Interviewer: This site poses a mixed chemical problem. Greasy side chains lie beside arginines and acids, with a loop running along one edge, so a binder has to bury hydrophobic surface without stranding any charge. The target is a bacterial phosphoribosylpyrophosphate synthetase, or possibly one domain of it, and the binder is a 74-residue minibinder. Nothing here was measured in a laboratory: the structures and the binding effects alike are computed predictions.
Target sequence: MEKETLAQTVERLTAAGYTEDYRAEREGLRAVKAGCVHAPEDLFIEEVARFEGASDPDEQAAVFALRCVHGARGTWTVAYGPAIDPLDAEMAQRLRDRRPERQSLEPSSPT
Starting binder sequence: HMTKEELKKEVNYIRELLNKAIEKAKKGNKKEAKKELREIEKMIKKIADEVEGDINLFFRLIVLQMELQLYLRQ

Predicted complex (target, then binder):
């Protein structure tokens, strides 16, 4: 089985419409291209890709495909091993603490 | 070929191990917590292909690993 690299995963997700670039900040996840910050409570995870870093724990990383309640979609890449960034960890904890089943799978559309 | 319920049970067991390692790291037992983390990583690697298809399970494991890494830095 062929595994995607991190770069290939980001490229695939970008082609699928996850075109924003999210970065953790103190107050939330910054949408770098749009120039605004989204609260983690307004973001939903639509895909997770995990990279074990082969034999180097400093390369342990994950890519998240995120969707904002306002329609923006983007990727957020984090280290989850020893190279961890505390802001990434804080934002991930806030994402975990949201309701887990608020996804776009429901067909309801307001008119 | 695990069922979804078997996978959830295995992931919950791994989460329990991660939480115990986090508590050890909080108490200053960093060497033991690191040893436990290495074993947990091996367990996750063994089920990674099956858990990868379940967003919530995968994400919850990553968050706990991130928490453990933070305590190991202190």
How does the starting design meet the site?

Designer: Mostly through its third helix. In the model, the binder's M66 sits among the target's V78, Y80, I84, D88, A89 and A92, while F59 and V63 cover A92 and its neighbors. L70 reaches I84, P86 and A89. Around that core, the binder's E67 forms a salt bridge with the target's R96, Q65 hydrogen-bonds to R50, and Q69 rests against the loop at G81, P82 and I84. Nearer the start of the helix, I55 and F58 lie along the strand residues I45 to R50.

Interviewer: Begin with that loop. What does Q69H do, near the end of helix 3?

Designer: It is predicted to bind about as well as the starting design, so the parent sequence keeps Q69. The glutamine touches the target's G81, P82 and I84, and the histidine touches the same three. Both side chains are polar, which may be why the exchange costs nothing here.

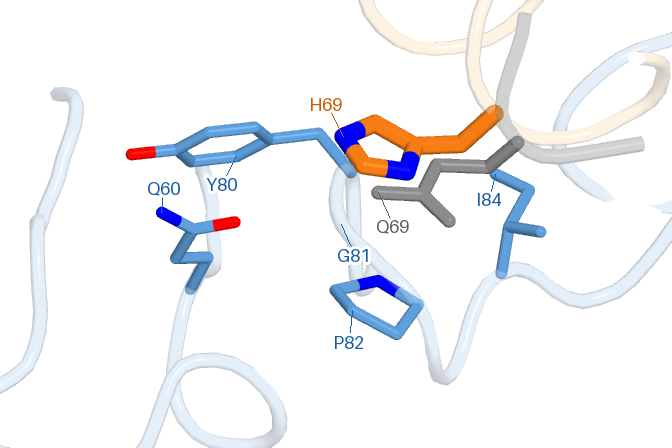
Binder swap Q69H beside the target's Y80, G81, P82 and I84, with the old side chain in gray, the new one in orange and the target in blue. Only one of the repeated predictions is pictured each time, with dashes for its possible hydrogen bonds; the description keeps to bonds found in a majority of the models.

Interviewer: And L64A, in the middle of the same helix?

Designer: This design is predicted to bind more tightly, and A64 enters the parent sequence. The leucine makes only marginal contact with the target's R96, and the alanine makes none that lasts. Elsewhere, the binder's I62 picks up contact with R50. A plausible reading is that a large greasy side chain earns little where it has almost nothing to cover.

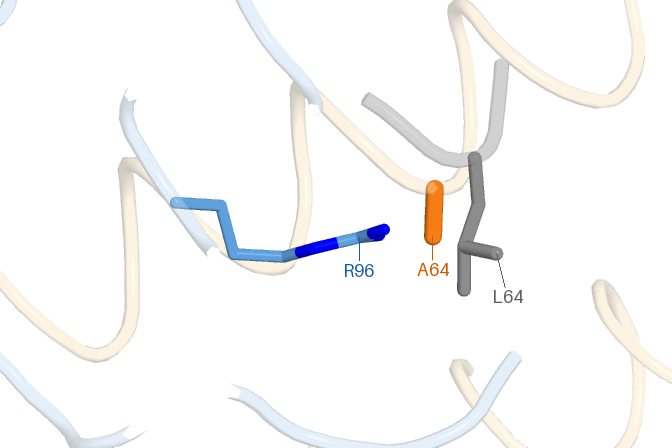
Binder swap L64A near the target's R96.

Interviewer: Next comes a pair, I44W/Q69V, with one swap on helix 2 and the other back at the loop.

Designer: The pair is predicted to bind far more weakly, so the parent sequence stands. W44 does settle on the target's R50, which I44 hardly reaches. V69 keeps G81 and I84 but loses P82, and the binder's Q65 gives up its hydrogen bond to R50. One possibility is that the bulky tryptophan disturbs that bond, but the two swaps arrive together and neither can be blamed alone.

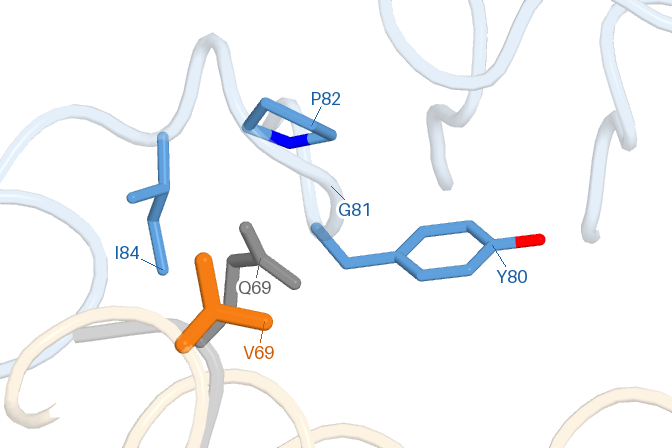
The Q69V half of the double swap, beside the target's Y80, G81, P82 and I84.

Interviewer: What about removing a charge on helix 3, with E67Q?

Designer: No real change is predicted, and E67 stays. The glutamate has a salt bridge to the target's R96 and a hydrogen bond to Q93; the glutamine keeps only the bond to Q93. Losing the charge pairing therefore seems to cost little, perhaps because the remaining polar contact is enough.

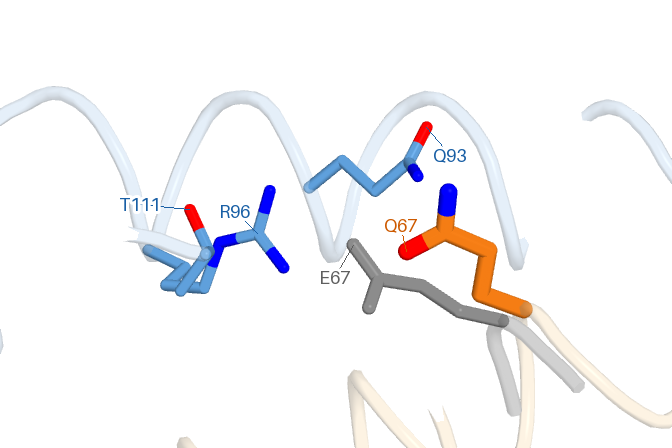
Binder swap E67Q near the target's Q93 and R96.

Interviewer: Another pair: A48K/Q69N, on helices 2 and 3.

Designer: It is predicted to bind far more weakly, and the parent sequence is unchanged. The binder also settles in a different pose, where neither K48 nor N69 holds a steady target contact. In the parent sequence, Q69 touches G81, P82 and I84, while A48 only grazes the target's E52. Because the whole pose moves, the contacts can't say which swap does the damage.

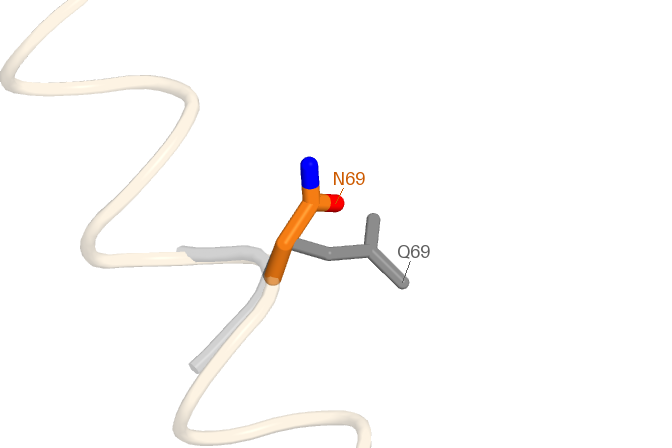
The Q69N half of the double swap, with the old binder laid onto the new pose and no target residue close enough to draw.

Interviewer: At the start of helix 3, how does I55V fare?

Designer: It is predicted to bind more tightly, so V55 joins A64 in the parent sequence. The isoleucine packs against the target's I45 and E46; the valine holds both and also touches E47. The two side chains are close relatives, and the slightly smaller one may simply fit this strand better.

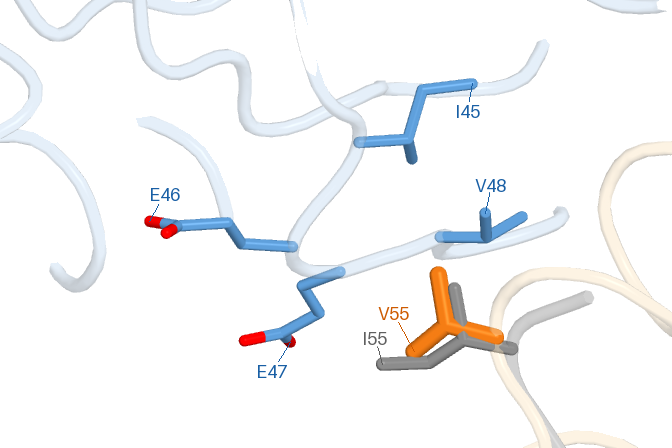
Binder swap I55V against the target's I45, E46, E47 and V48.

Interviewer: Now E67Q again, this time with V55 in place.

Designer: Once more it is predicted to bind about equally well, and E67 remains. The salt bridge to the target's R96 goes, while contact with Q93 persists and the glutamine's side chain gains a hydrogen bond to the backbone of A89. That new polar contact may offset the lost charge pairing.

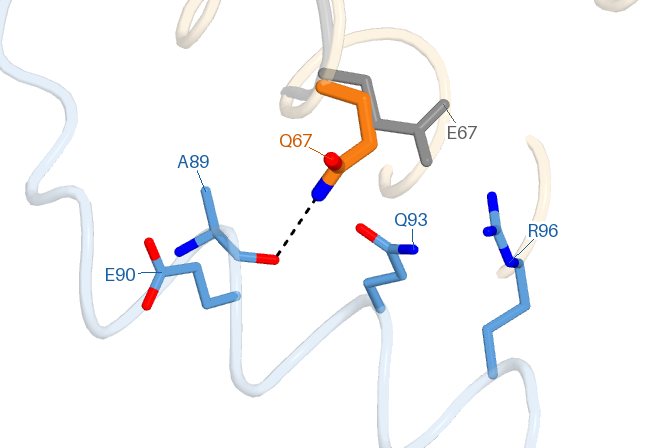
Binder swap E67Q in the V55 background, near the target's A89, Q93 and R96.

Interviewer: And Q69H on this same parent sequence?

Designer: Here it is predicted to bind more weakly, so Q69 stays. The histidine touches G81, P82 and I84 exactly as the glutamine does. What disappears is a neighbor's contact, the hydrogen bond from the binder's Q65 to the target's R50. That loss may matter, but the same swap is level in the original background, so the verdict clearly depends on the surroundings.

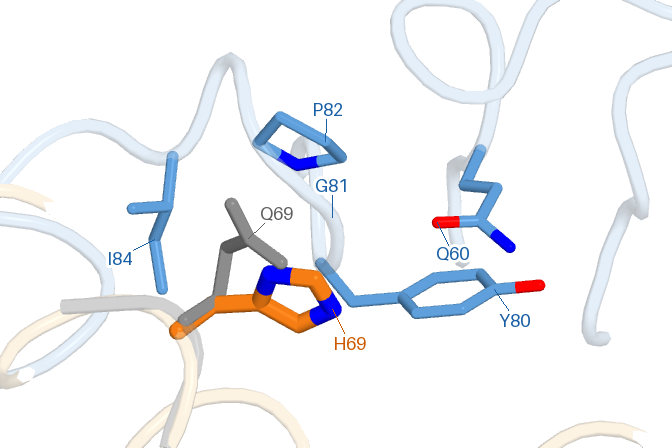
Binder swap Q69H in the V55 background, beside the target's Y80, G81, P82 and I84.

Interviewer: Turn to the middle of the interface. What happens with M66K?

Designer: The design is predicted to bind far more weakly, and M66 is kept. The methionine touches V78, Y80, I84, D88, A89 and A92 on the target. With lysine the binder takes up another pose, where K66 lies against I45 and pairs with D97. Even with that salt bridge, the likely problem is a charged side chain placed where the site offers mostly greasy surface.

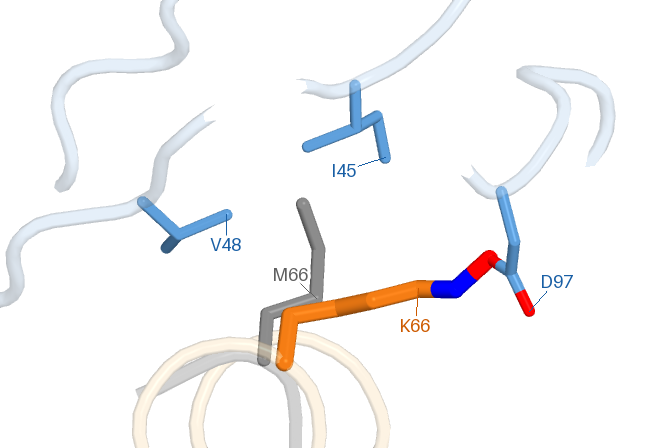
Binder swap M66K near the target's I45, V48 and D97, with the old binder laid onto the new pose.

Interviewer: One turn back along the helix, V63L keeps the position greasy but makes it larger.

Designer: It is predicted to bind more weakly, so V63 stays. The valine touches the target's A92, Q93 and R96, and the leucine keeps only the first two. Nearby, the binder's I62 loses A62 and F64, and R60 loses R96. The extra bulk probably crowds a close fit and shifts its neighbors.

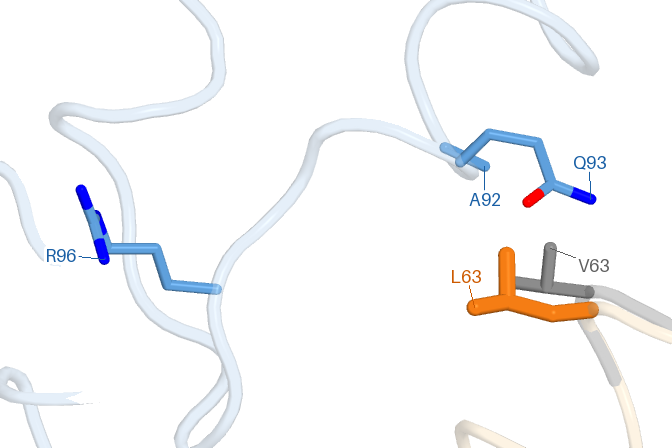
Binder swap V63L near the target's A92, Q93 and R96.

Interviewer: F58S goes the other way, from a large aromatic to a small polar residue.

Designer: This one is predicted to bind more tightly, and S58 enters the parent sequence alongside A64 and V55. The phenylalanine packs on the target's V48 and R50, whereas the serine reaches only V48. Contacts from the binder's I44 to R50 and from R60 to R96 vanish too. The contacts don't explain the gain; they show only that this position can do without its aromatic ring.

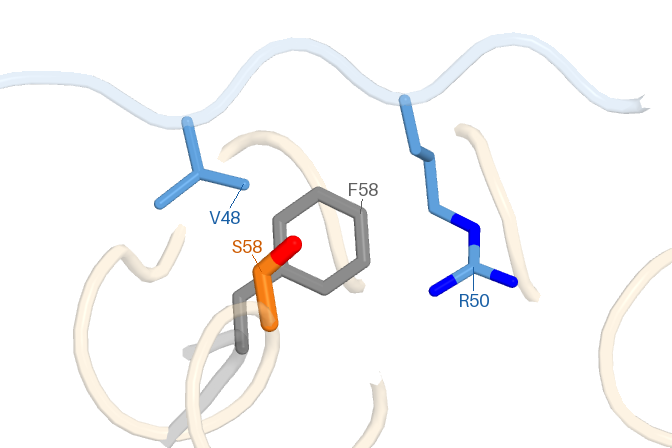
Binder swap F58S near the target's V48 and R50.

Interviewer: On that new parent sequence, what does Q69L do at the loop?

Designer: It is predicted to bind far more weakly, so Q69 holds its place. The leucine still touches G81 and I84 and adds Y80, losing only P82. With so much contact kept, the likelier cost is the loss of a polar side chain at this position.

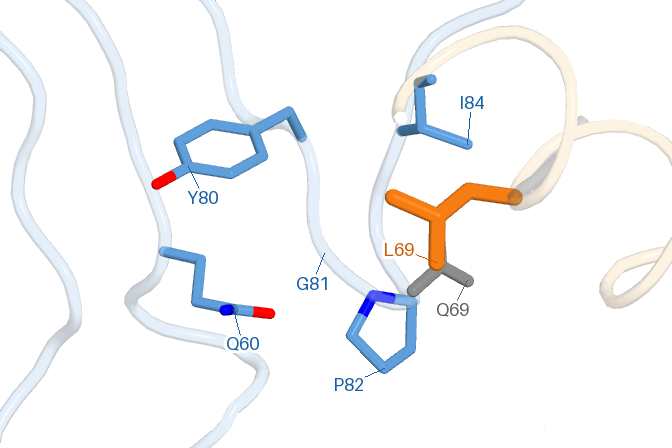
Binder swap Q69L beside the target's Y80, G81, P82 and I84.

Interviewer: And the branched alternative, Q69I?

Designer: That is also predicted to bind far more weakly, and the parent sequence doesn't change. I69 touches Y80 and G81 but gives up both P82 and I84. Like leucine it is greasy, which fits the same inference about polarity. Both results also make Q69V a credible contributor to the earlier failure beside I44W, though they don't prove it.

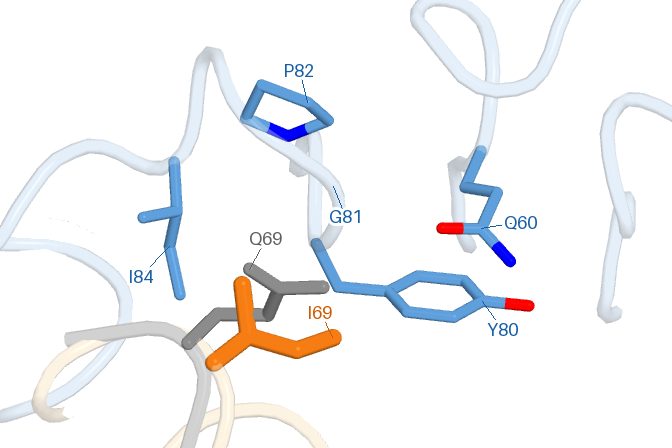
Binder swap Q69I beside the target's Y80, G81, P82 and I84.

Interviewer: Far from the loop, on helix 1, there is N12Q.

Designer: No meaningful change is predicted, and N12 stays. Neither the asparagine nor the glutamine holds a steady contact with the target, and both are uncharged and polar, so a level result is unsurprising.

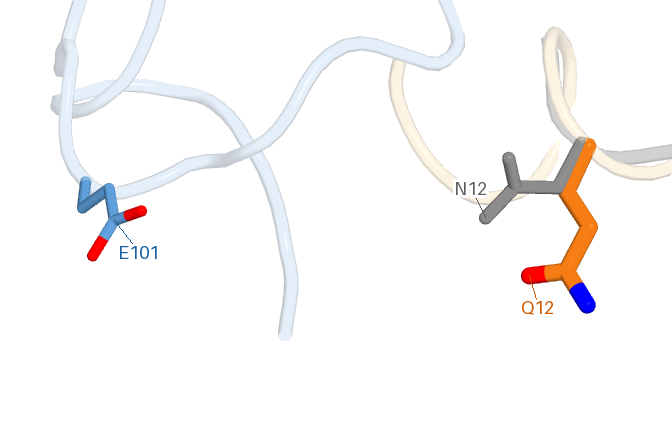
Binder swap N12Q, with the target's E101 as the nearest residue drawn.

Interviewer: The same position appears in a pair, N12D/Q65G.

Designer: The pair is predicted to bind more weakly, so both original residues remain. D12 has no steady target contact, just like N12. Q65 has more to lose: its hydrogen bond to the target's R50 goes, and its packing on Y80 shrinks to a faint touch. Glycine has no side chain to replace them, which makes Q65G the likelier culprit, but the pair doesn't isolate it.

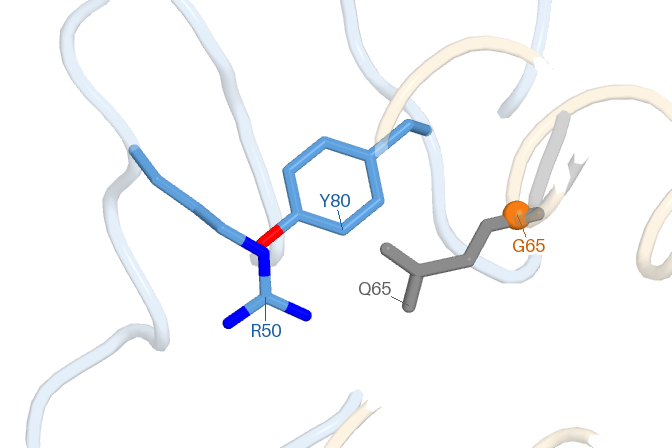
The Q65G half of the double swap, near the target's R50 and Y80.

Interviewer: Then E67V/Q69H, two helix 3 positions changed together.

Designer: Together they are predicted to bind more tightly, and both V67 and H69 enter the parent sequence. V67 gives up the salt bridge to the target's R96 but packs on Q93, while H69 keeps G81, P82 and I84. On helix 1, the binder's R15 now packs on R96 and pairs with the target's D97. With E67's negative charge gone, the charges here may rearrange favorably, although R15 also sits close to the like-charged R96. E67V is never tried alone, so the credit belongs to the pair.

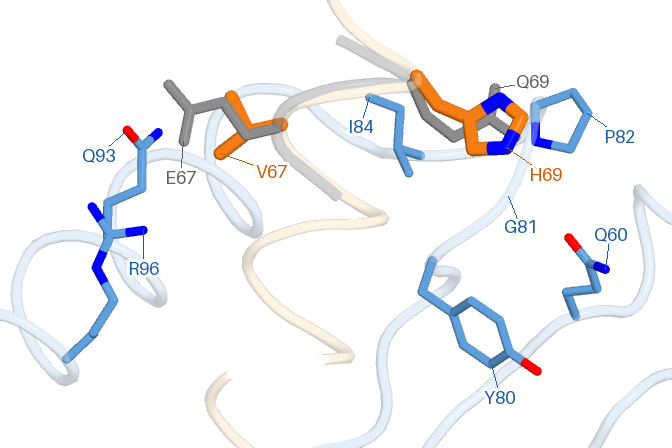
Binder double swap E67V/Q69H, near the target's G81, P82 and I84 and its Q93 and R96.

Interviewer: Toward the end of helix 3, what does L70F do?

Designer: It is predicted to bind about as well as its parent, so L70 stays. The leucine touches I84, P86 and A89; the phenylalanine keeps P86 and A89 but loses I84. Both are greasy, and the ring's size seems to bring no net benefit.

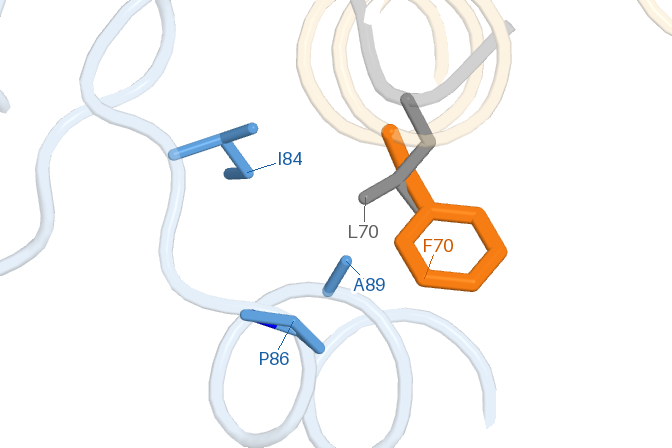
Binder swap L70F near the target's I84, P86 and A89.

Interviewer: Which sequence stands as the overall best?

Designer: The one carrying I55V, F58S, L64A, E67V and Q69H. It is predicted to bind far more tightly than the starting design, and its modelled interface is confident. Whether it binds in reality is unknown.
Final binder sequence: HMTKEELKKEVNYIRELLNKAIEKAKKGNKKEAKKELREIEKMIKKIADEVEGDVNLSFRLIVAQMVLHLYLRQ

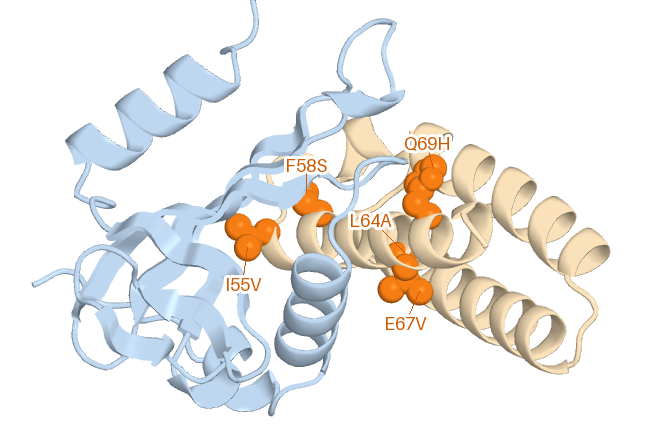
The whole final complex, with the target in pale blue, the binder in pale orange and the side chains that differ from the start as orange spheres.

Interviewer: So what does this target want from a binder?

Designer: The predictions favor a third helix with a greasy center and a polar end at the loop. Position 66 should be a flexible hydrophobic such as methionine, to fill the space around V78, I84, A89 and A92; lysine there goes with a large predicted loss and a changed pose. Position 63 favors valine over the larger leucine. At 70, leucine and phenylalanine come out level. F59 and I62 also cover greasy target surface, but no swap tests them.

Interviewer: And at the loop?

Designer: Keep position 69 polar. Glutamine works, and histidine ranges from worse to level alone and does well beside V67. Leucine and isoleucine are each predicted to be far weaker. Valine and asparagine fail only in pairs, so their share is uncertain. Q65 is worth keeping for its contacts with R50 and Y80, though its one test is also in a pair. R73, which hydrogen-bonds to the loop's backbone, is untested.

Interviewer: What about the edges?

Designer: Smaller is often enough there. Valine is favored at 55, serine at 58 and alanine at 64. At 67, the salt bridge to R96 looks dispensable: glutamine is level twice, and valine succeeds together with H69. The broader caution is that counting contacts can mislead. F58S loses contacts and is still predicted to bind more tightly, while Q69L keeps most of its own and is predicted to bind far more weakly.